Substitutions in a minibinder directed against a VOC domain-containing protein

The site posed a mixed chemical problem: a strand offering backbone hydrogen bonds lay beside aromatic and aliphatic side chains, with charged groups nearby. A binder had to pair with that backbone and cover the nonpolar surface without stranding a charge. The target was a VOC domain-containing protein from Micrococcales. All structures and binding effects described here were computed, and none was measured experimentally.

Target sequence: MTAAPPLIGAIDHIGLTVPDLEAAIEFYTKALGGRVLYRLGPFDSRAMSEGDEDWTGTHVAVPDALYNIAFVGFGDGRPIEFFEYLRPAGNPSAPRNNDVGGHHIAFVVSDIPKAVEQILAHGGTEAAQPILVPAGEDESGAWPGIEVNYVLDPWGNQLELVRYTDAQ

Starting binder sequence: MAKEKYVDITVYSDDPEYVKDVLLKLLKRNGIEIVEVSLTPDAVRVRVPGPNAGKVMYIMRALQRAIEERER

The predicted pose of the binder on its target:
Amino acid sequence: MTAAPPLIGAIDHIGLTVPDLEAAIEFYTKALGGRVLYRLGPFDSRAMSEGDEDWTGTHVAVPDALYNIAFVGFGDGRPIEFFEYLRPAGNPSAPRNNDVGGHHIAFVVSDIPKAVEQILAHGGTEAAQPILVPAGEDESGAWPGIEVNYVLDPWGNQLELVRYTDAQ
Amino acid sequence: MAKEKYVDITVYSDDPEYVKDVLLKLLKRNGIEIVEVSLTPDAVRVRVPGPNAGKVMYIMRALQRAIEERER
């Protein structure tokens, strides 16, 4: 017998708009080890039957839309749902982190310097300096270590690379 | 007048026969016509008419859950 599930569960996925879906797929698979689960499209508001509501545009809150989708998985985590809007035209770059909608995405990695090298080789930019908070312990308990670095994807989305380490 | 528009679905799997069977079932049960189906060793491709294809996005979520549950 199990407890009732919480009303709001885990994050199921994140949507992310990119200006070029195939370029985004190439970057996220080759640089970040993503696996394409599926591709869909095109969905076109103008393909709706005459007299029907624009379901295609309405459910994404973008009227008269035309877009393609790819669903990309990463490790055991939740996927990213990439959208490429062919219509209407949008801003081709990510918002600044201090704009409403500013964001970053964190990936657990096994080797921060190697991950940074791979990301930069596939079109990522702006590697920061690594940050390390070592694991440790004292009379009140033990804590894991954390190593972090940051890069941007080709469109300005900030990516955080994180590695958790044991107290040893 | 080239008014025919389609939504193309490509699903990657190491068991594309299984994925095809479940996907076609889900599409048909939801009233979505199947225009074309093809298989490769690592994928299923299905073409459906653009009108009324809106449910495809959610059918794909259900399909991915079925795939994940089978692999567990």
């Amino acid at each position: 017998m199990t407890a009732a599930p919480p009303l709001i569960g885990a994050i199921d996925h994140i949507g992310l708009t990119v200006p070029d879906l195939e370029a985004a797929i190439e970057f996220y698979t080759k640089a970040l080890g993503g696996r394409v689960l599926y591709r869909l499209g095109p969905f076109d508001s103008r393909a709706m039957s005459e007299g029907d509501e624009d379901w295609t545009g309405t459910h994404v809150a973008v009227p008269d839309a035309l877009y393609n989708i790819a669903f990309v998985g990463f490790g055991d985590g939740r996927p990213i749902e990439f959208f490429e809007y062919l219509r209407p035209a949008g801003n081709p770059s990510a918002p600044r982190n201090n704009d409403v909608g500013g964001h970053h995405i964190a990936f657990v990695v096994s080797d921060i310097p190697k991950a940074v090298e791979q990301i930069l080789a596939h079109g990522g930019t702006e590697a920061a300096q690594p940050i390390l908070v070592p694991a440790g312990e004292d009379e009140s308990g033990a804590w894991p270590g954390i190593e972090v670095n940051y890069v941007l994807d080709p469109w300005g989305n900030q990516l955080e690379l994180v590695r958790y380490t044991d107290a040893q | 007048m080239a008014k025919e528009k389609y939504v193309d679905i490509t699903v990657y799997s190491d068991d594309p026969e299984y994925v095809k069977d479940v996907l076609l079932k889900l599409l048909k049960r939801n009233g979505i016509e199947i225009v074309e189906v093809s298989l490769t060793p690592d994928a299923v491709r299905v073409r459906v008419p653009g009108p009324n294809a809106g449910k495809v996005m959610y059918i794909m979520r259900a399909l991915q859950r079925a795939i994940e549950e089978r692999e567990r």

Initially, the binder's first strand ran along target residues Val36 to Phe43, while its second helix faced target Tyr38, Leu40, Phe43, Trp55 and their neighbors. Each mutant was made from, and compared with, the best design so far. All substitutions were in the binder.

The first mutant, p.Ala53Leu, altered a second-helix residue that only grazed target Phe43. Computed binding went down. Leucine made fuller contact with Phe43, so the contacts did not explain the loss, although its bulk may have been awkward here.

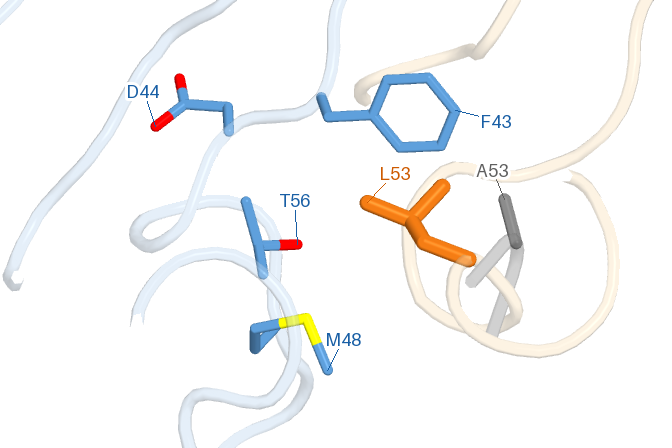
The p.Ala53Leu site near target Phe43 and Met48, with the old side chain gray, the new one orange and target residues blue. Throughout, dashed lines are the polar contacts of just the one model drawn; the description keeps to bonds found in a majority of the models.

In the same helix, p.Met57Glu replaced a methionine nestled among target Phe43, Trp55, His59, Tyr67 and Ile69. Predicted binding was essentially unchanged. Glutamate retained only Ile69 and lay near the like-charged target Glu81. New contacts elsewhere, including binder Val56 with target Phe43, may have compensated.

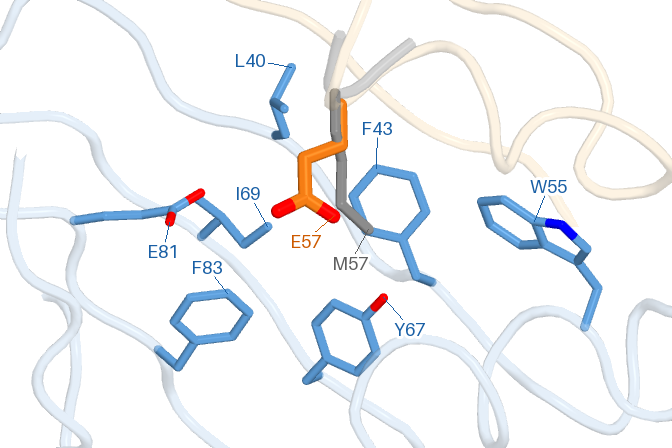
The p.Met57Glu site with target Phe43, Ile69 and Glu81.

The next mutant combined p.Thr10Trp, at a strand residue hydrogen-bonded to the backbone of target Arg39, with p.Met57Phe in that largely aromatic cluster. The calculation disfavored the pair. The backbone bond survived, and phenylalanine kept methionine's partners while adding target Phe83. Neither the cause nor the responsible substitution was evident.

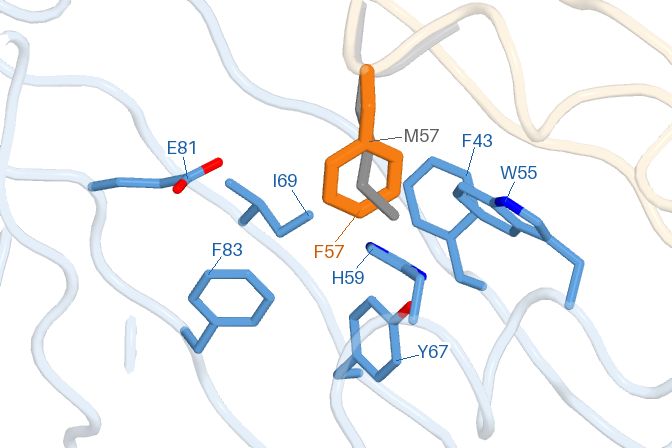
The p.Met57Phe site with target Phe43, Trp55, Tyr67 and Phe83.

The substitution p.Lys5Ser removed a loop lysine that rested against target Ala47 and formed a salt bridge with target Asp44. Computed binding held steady. Serine merely brushed Ala47, suggesting that the salt bridge contributed little, as is common when water competes for charged groups.

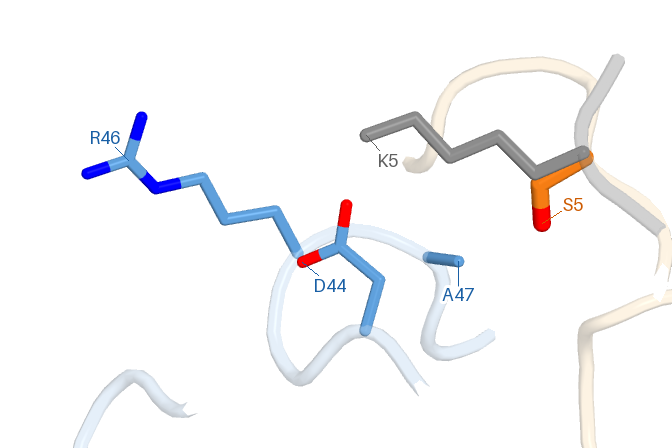
The p.Lys5Ser site with target Asp44, Arg46 and Ala47.

Another mutant removed that side chain entirely with p.Lys5Gly and added p.Gln64Leu, at a helix position touching target Tyr38. The calculation showed no clear preference. Glycine had no persistent partner, whereas leucine reached target Leu37, Tyr38 and Phe71. Either both changes mattered little or their effects canceled.

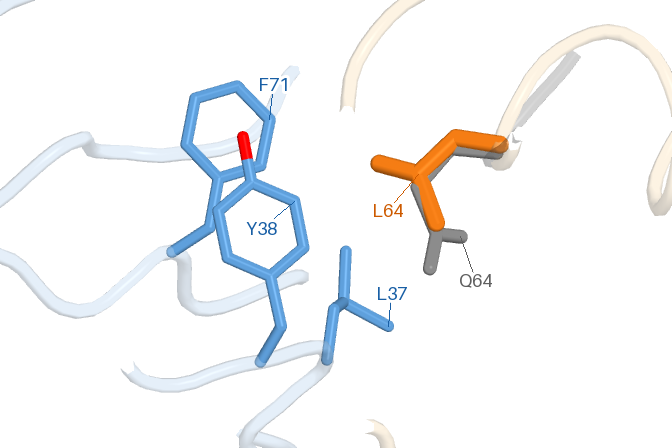
The p.Gln64Leu site with target Leu37, Tyr38 and Phe71.

With p.Gly54Ile, a branched side chain entered a helix position that had scarcely reached target Trp55. Predicted binding stayed about level. Isoleucine met target His59, but binder Met57 and Tyr58 lost touch with Trp55, in what was probably an even exchange.

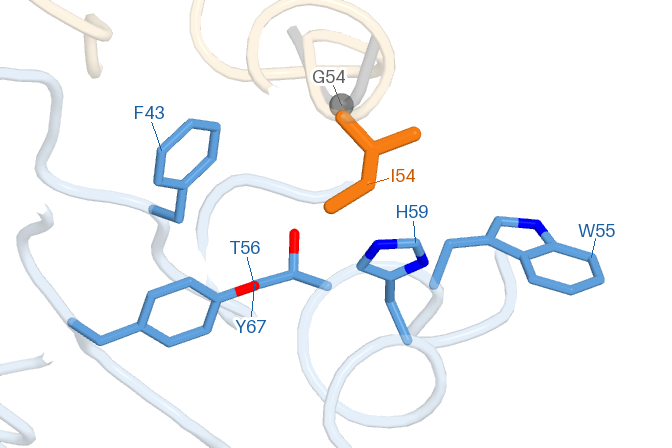
The p.Gly54Ile site with target Trp55 and His59.

Next, p.Lys5Gly was tested alone, again removing the lysine beside target Asp44 and Ala47. Computed binding hardly moved. Glycine made no lasting contact, while binder Lys3 settled against target Arg46 and Ala47. This implied that p.Gln64Leu had also been roughly neutral.

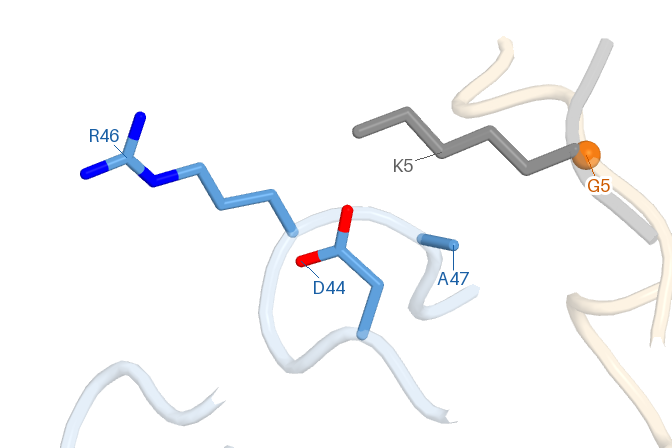
The p.Lys5Gly site with target Asp44, Arg46 and Ala47.

The substitution p.Ile32Val shortened a loop residue with no regular target partner. It left predicted binding much as before. Valine likewise stayed off the interface, where a conservative change would be expected to matter little.

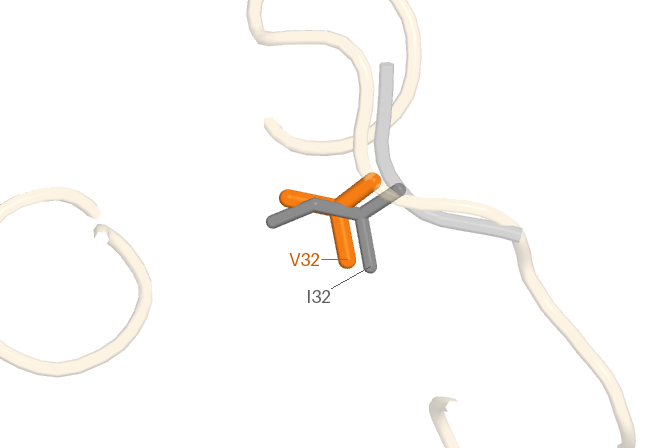
The p.Ile32Val site, with no target residue close enough to be drawn.

The following mutant paired p.Ile9Glu, at a strand residue lying against target Leu40, with p.Gln64Tyr, beside target Tyr38. Together they were predicted to diminish binding. Glutamate still touched Leu40, and tyrosine traded Tyr38 for target Leu37 and Phe71. Binder Val56 lost target Leu40, and binder Met57 lost target Trp55. A carboxylate against leucine was a plausible liability, but the tyrosine could also have displaced the helix.

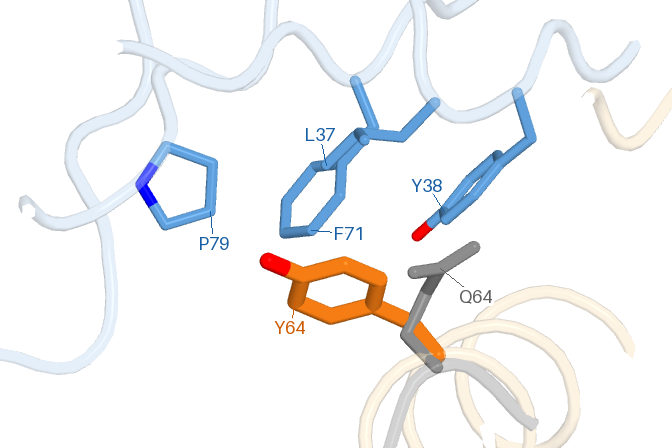
The p.Gln64Tyr site with target Leu37, Tyr38 and Phe71.

In p.Met60Leu, the altered helix residue had spanned target Tyr38 and Leu40. The calculation treated the two designs about equally. Leucine kept both partners, consistent with one nonpolar side chain standing in for another.

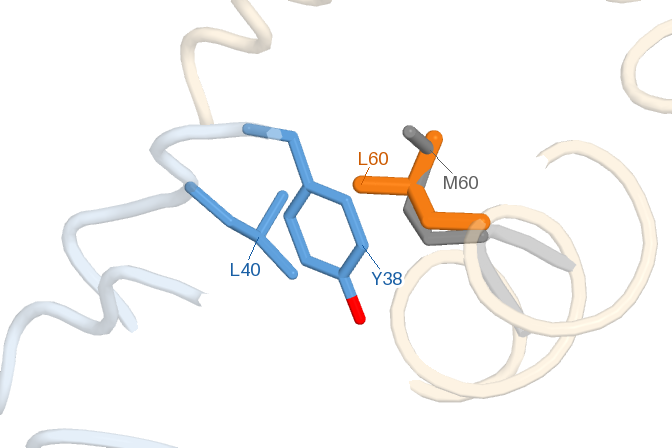
The p.Met60Leu site with target Tyr38 and Leu40.

The cluster around binder Met57 was revisited with p.Met57Phe, now accompanied by p.Tyr58Ser, which removed a ring resting on target Trp55. Predicted binding was about the same. Phenylalanine preserved methionine's contacts, serine made none consistently, and binder Arg61 gained a salt bridge to target Asp12. Phenylalanine was thus tolerable in this setting, which hinted that the earlier loss involved binder Trp10, without proving it.

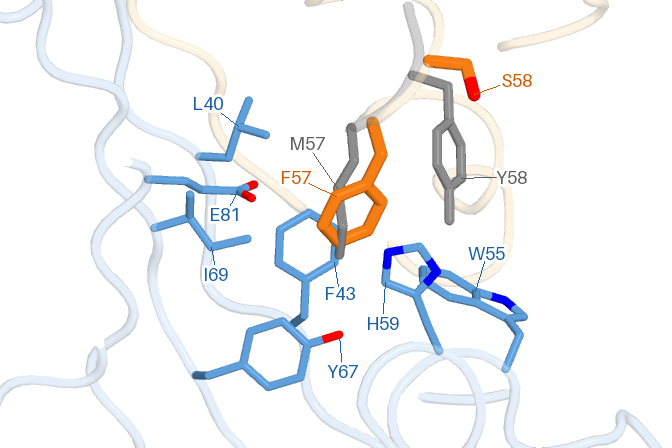
The p.Met57Phe and p.Tyr58Ser sites with target Phe43, Trp55 and Tyr67.

The substitution p.Asp8Asn neutralized a strand residue whose backbone bonded to that of target Gly41. No appreciable change in computed binding followed. Asparagine kept the bond, presumably because it did not depend on side-chain charge.

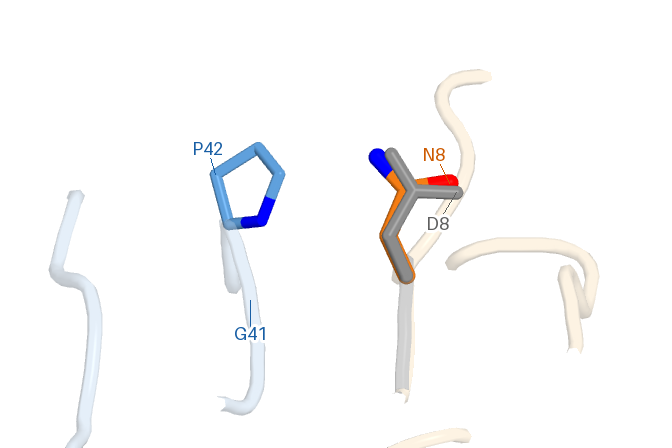
The p.Asp8Asn site with target Gly41 and Pro42.

With p.Met57Leu, a branched residue replaced the methionine among target Phe43, Trp55, His59, Tyr67 and Ile69. The mutant was neither favored nor disfavored by the calculation. Leucine touched only Ile69. As with glutamate, the wider reach of methionine appeared dispensable.

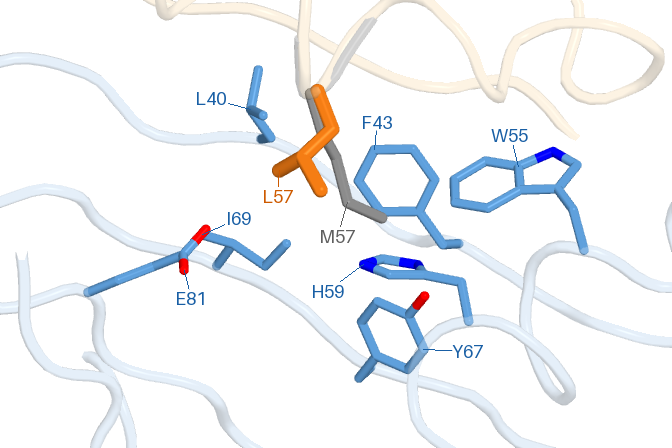
The p.Met57Leu site with target Phe43, Tyr67 and Ile69.

The substitution p.Ala53Pro changed the alanine at the start of the second helix, in glancing contact with target Phe43. Predicted binding was improved, and this mutant became the best design so far. Proline lay against target Phe43 and Trp55, while binder Asn52 gained Trp55 and binder Val56 gained Phe43. Binder Met57 gave up target Phe43 and His59, and binder Tyr58 left Trp55. Proline suits the first turn of a helix, and its compact ring may have fitted between the aromatic groups better than leucine had.

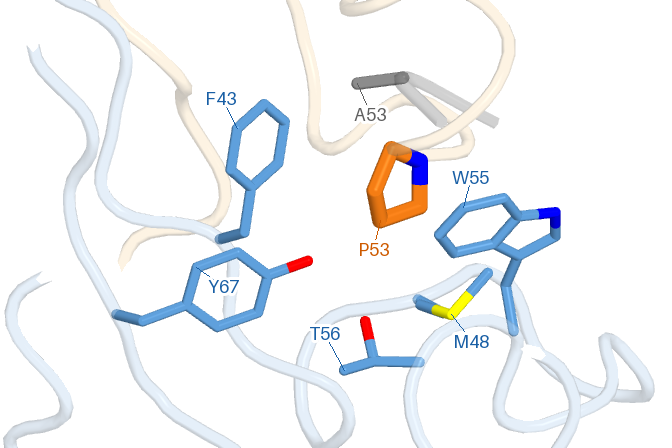
The p.Ala53Pro site with target Phe43 and Trp55, the old binder laid onto the new pose.

To this background were added p.Gly50Ala, at a loop position without a stable target contact, and p.Met60Ala, over target Tyr38 and Leu40. Computed binding went up, and both were carried forward with the proline. Binder Ala50 met target Ala47, and binder Ala60 retained Tyr38 and Leu40. Binder Glu4 engaged target Pro42 and Asp44, with a backbone hydrogen bond to the latter, although binder Arg61 lost a salt bridge to target Glu81. A stiffer loop or a more closely seated helix might have accounted for the gain, but neither substitution was tested alone.

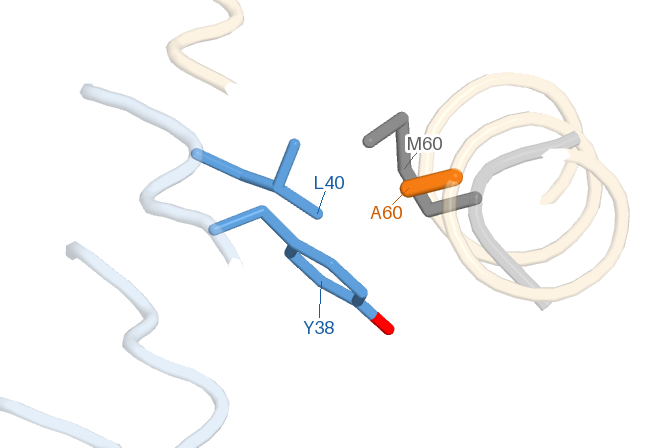
The p.Met60Ala site with target Tyr38 and Leu40.

The next mutant carried p.Glu4Tyr, at the loop residue adjoining target Pro42, Asp44 and Leu66, and p.Thr10Glu, at the strand residue paired with target Arg39. Predicted binding showed no real shift. Both new residues kept the existing contacts, including the backbone hydrogen bonds, which probably mattered more than these side chains.

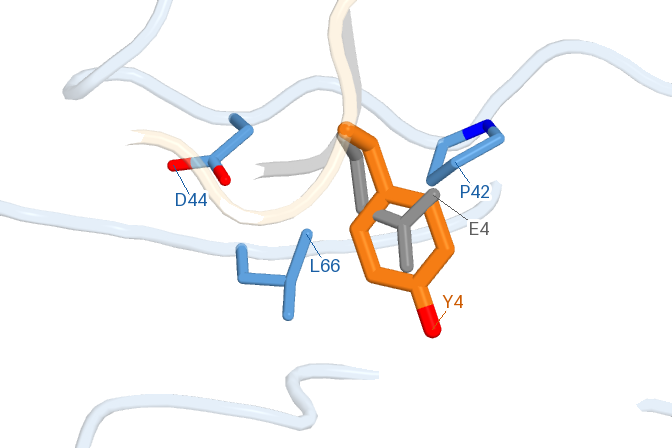
The p.Glu4Tyr site with target Pro42, Asp44 and Leu66.

The substitution p.Tyr12Gly removed a strand side chain that lay against target Val36 and Tyr38, from a residue that also hydrogen-bonded to target Arg39 and to the backbone of target Leu37. Predicted binding was reduced. Only the backbone bond remained. The lost ring contacts and Arg39 bond likely explained this, perhaps along with glycine's tendency to loosen strands.

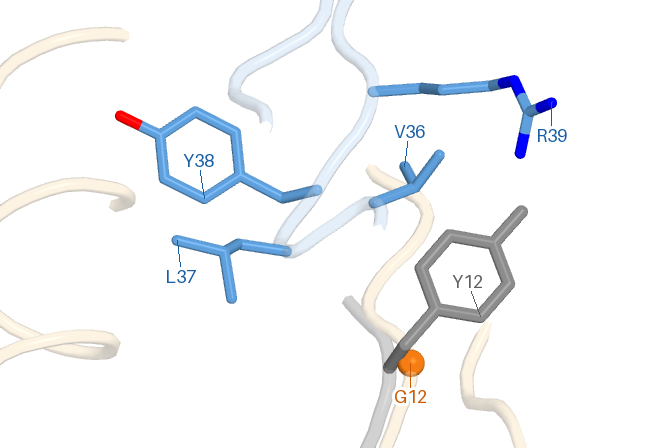
The p.Tyr12Gly site with target Val36, Leu37, Tyr38 and Arg39.

The best design overall carried p.Gly50Ala, p.Ala53Pro and p.Met60Ala. It was predicted to bind better than the starting design, and its interface was modelled with confidence.

Final binder sequence: MAKEKYVDITVYSDDPEYVKDVLLKLLKRNGIEIVEVSLTPDAVRVRVPAPNPGKVMYIARALQRAIEERER

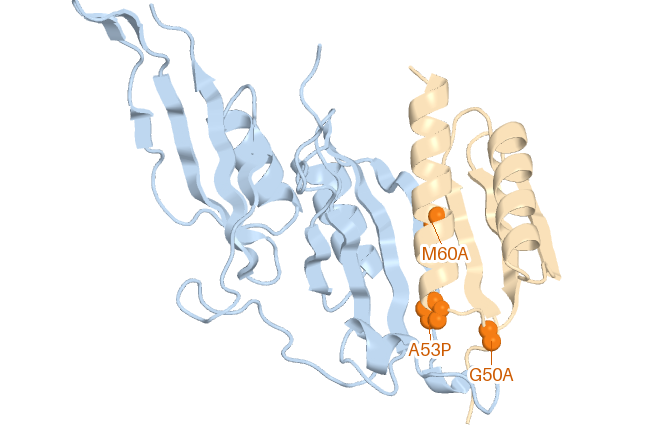
The final complex, with the target pale blue, the binder pale orange and side chains differing from the start as orange spheres.

Overall, the predictions favored a binder strand paired through positions 8, 10 and 12 with the backbone of target Gly41, Arg39 and Leu37, with tyrosine retained at binder position 12. Nonpolar binder residues Val7, Ile9 and Val56 covered target Leu40 and Phe43. The calculation preferred proline at binder position 53, against target Phe43 and Trp55, and alanines at binder positions 50 and 60 as a pair. Binder position 57 accepted varied side chains, and the salt bridge at position 5 was expendable. The predictions argued against leucine at binder position 53, glycine at 12, and the combinations of Trp10 with Phe57 and Glu9 with Tyr64.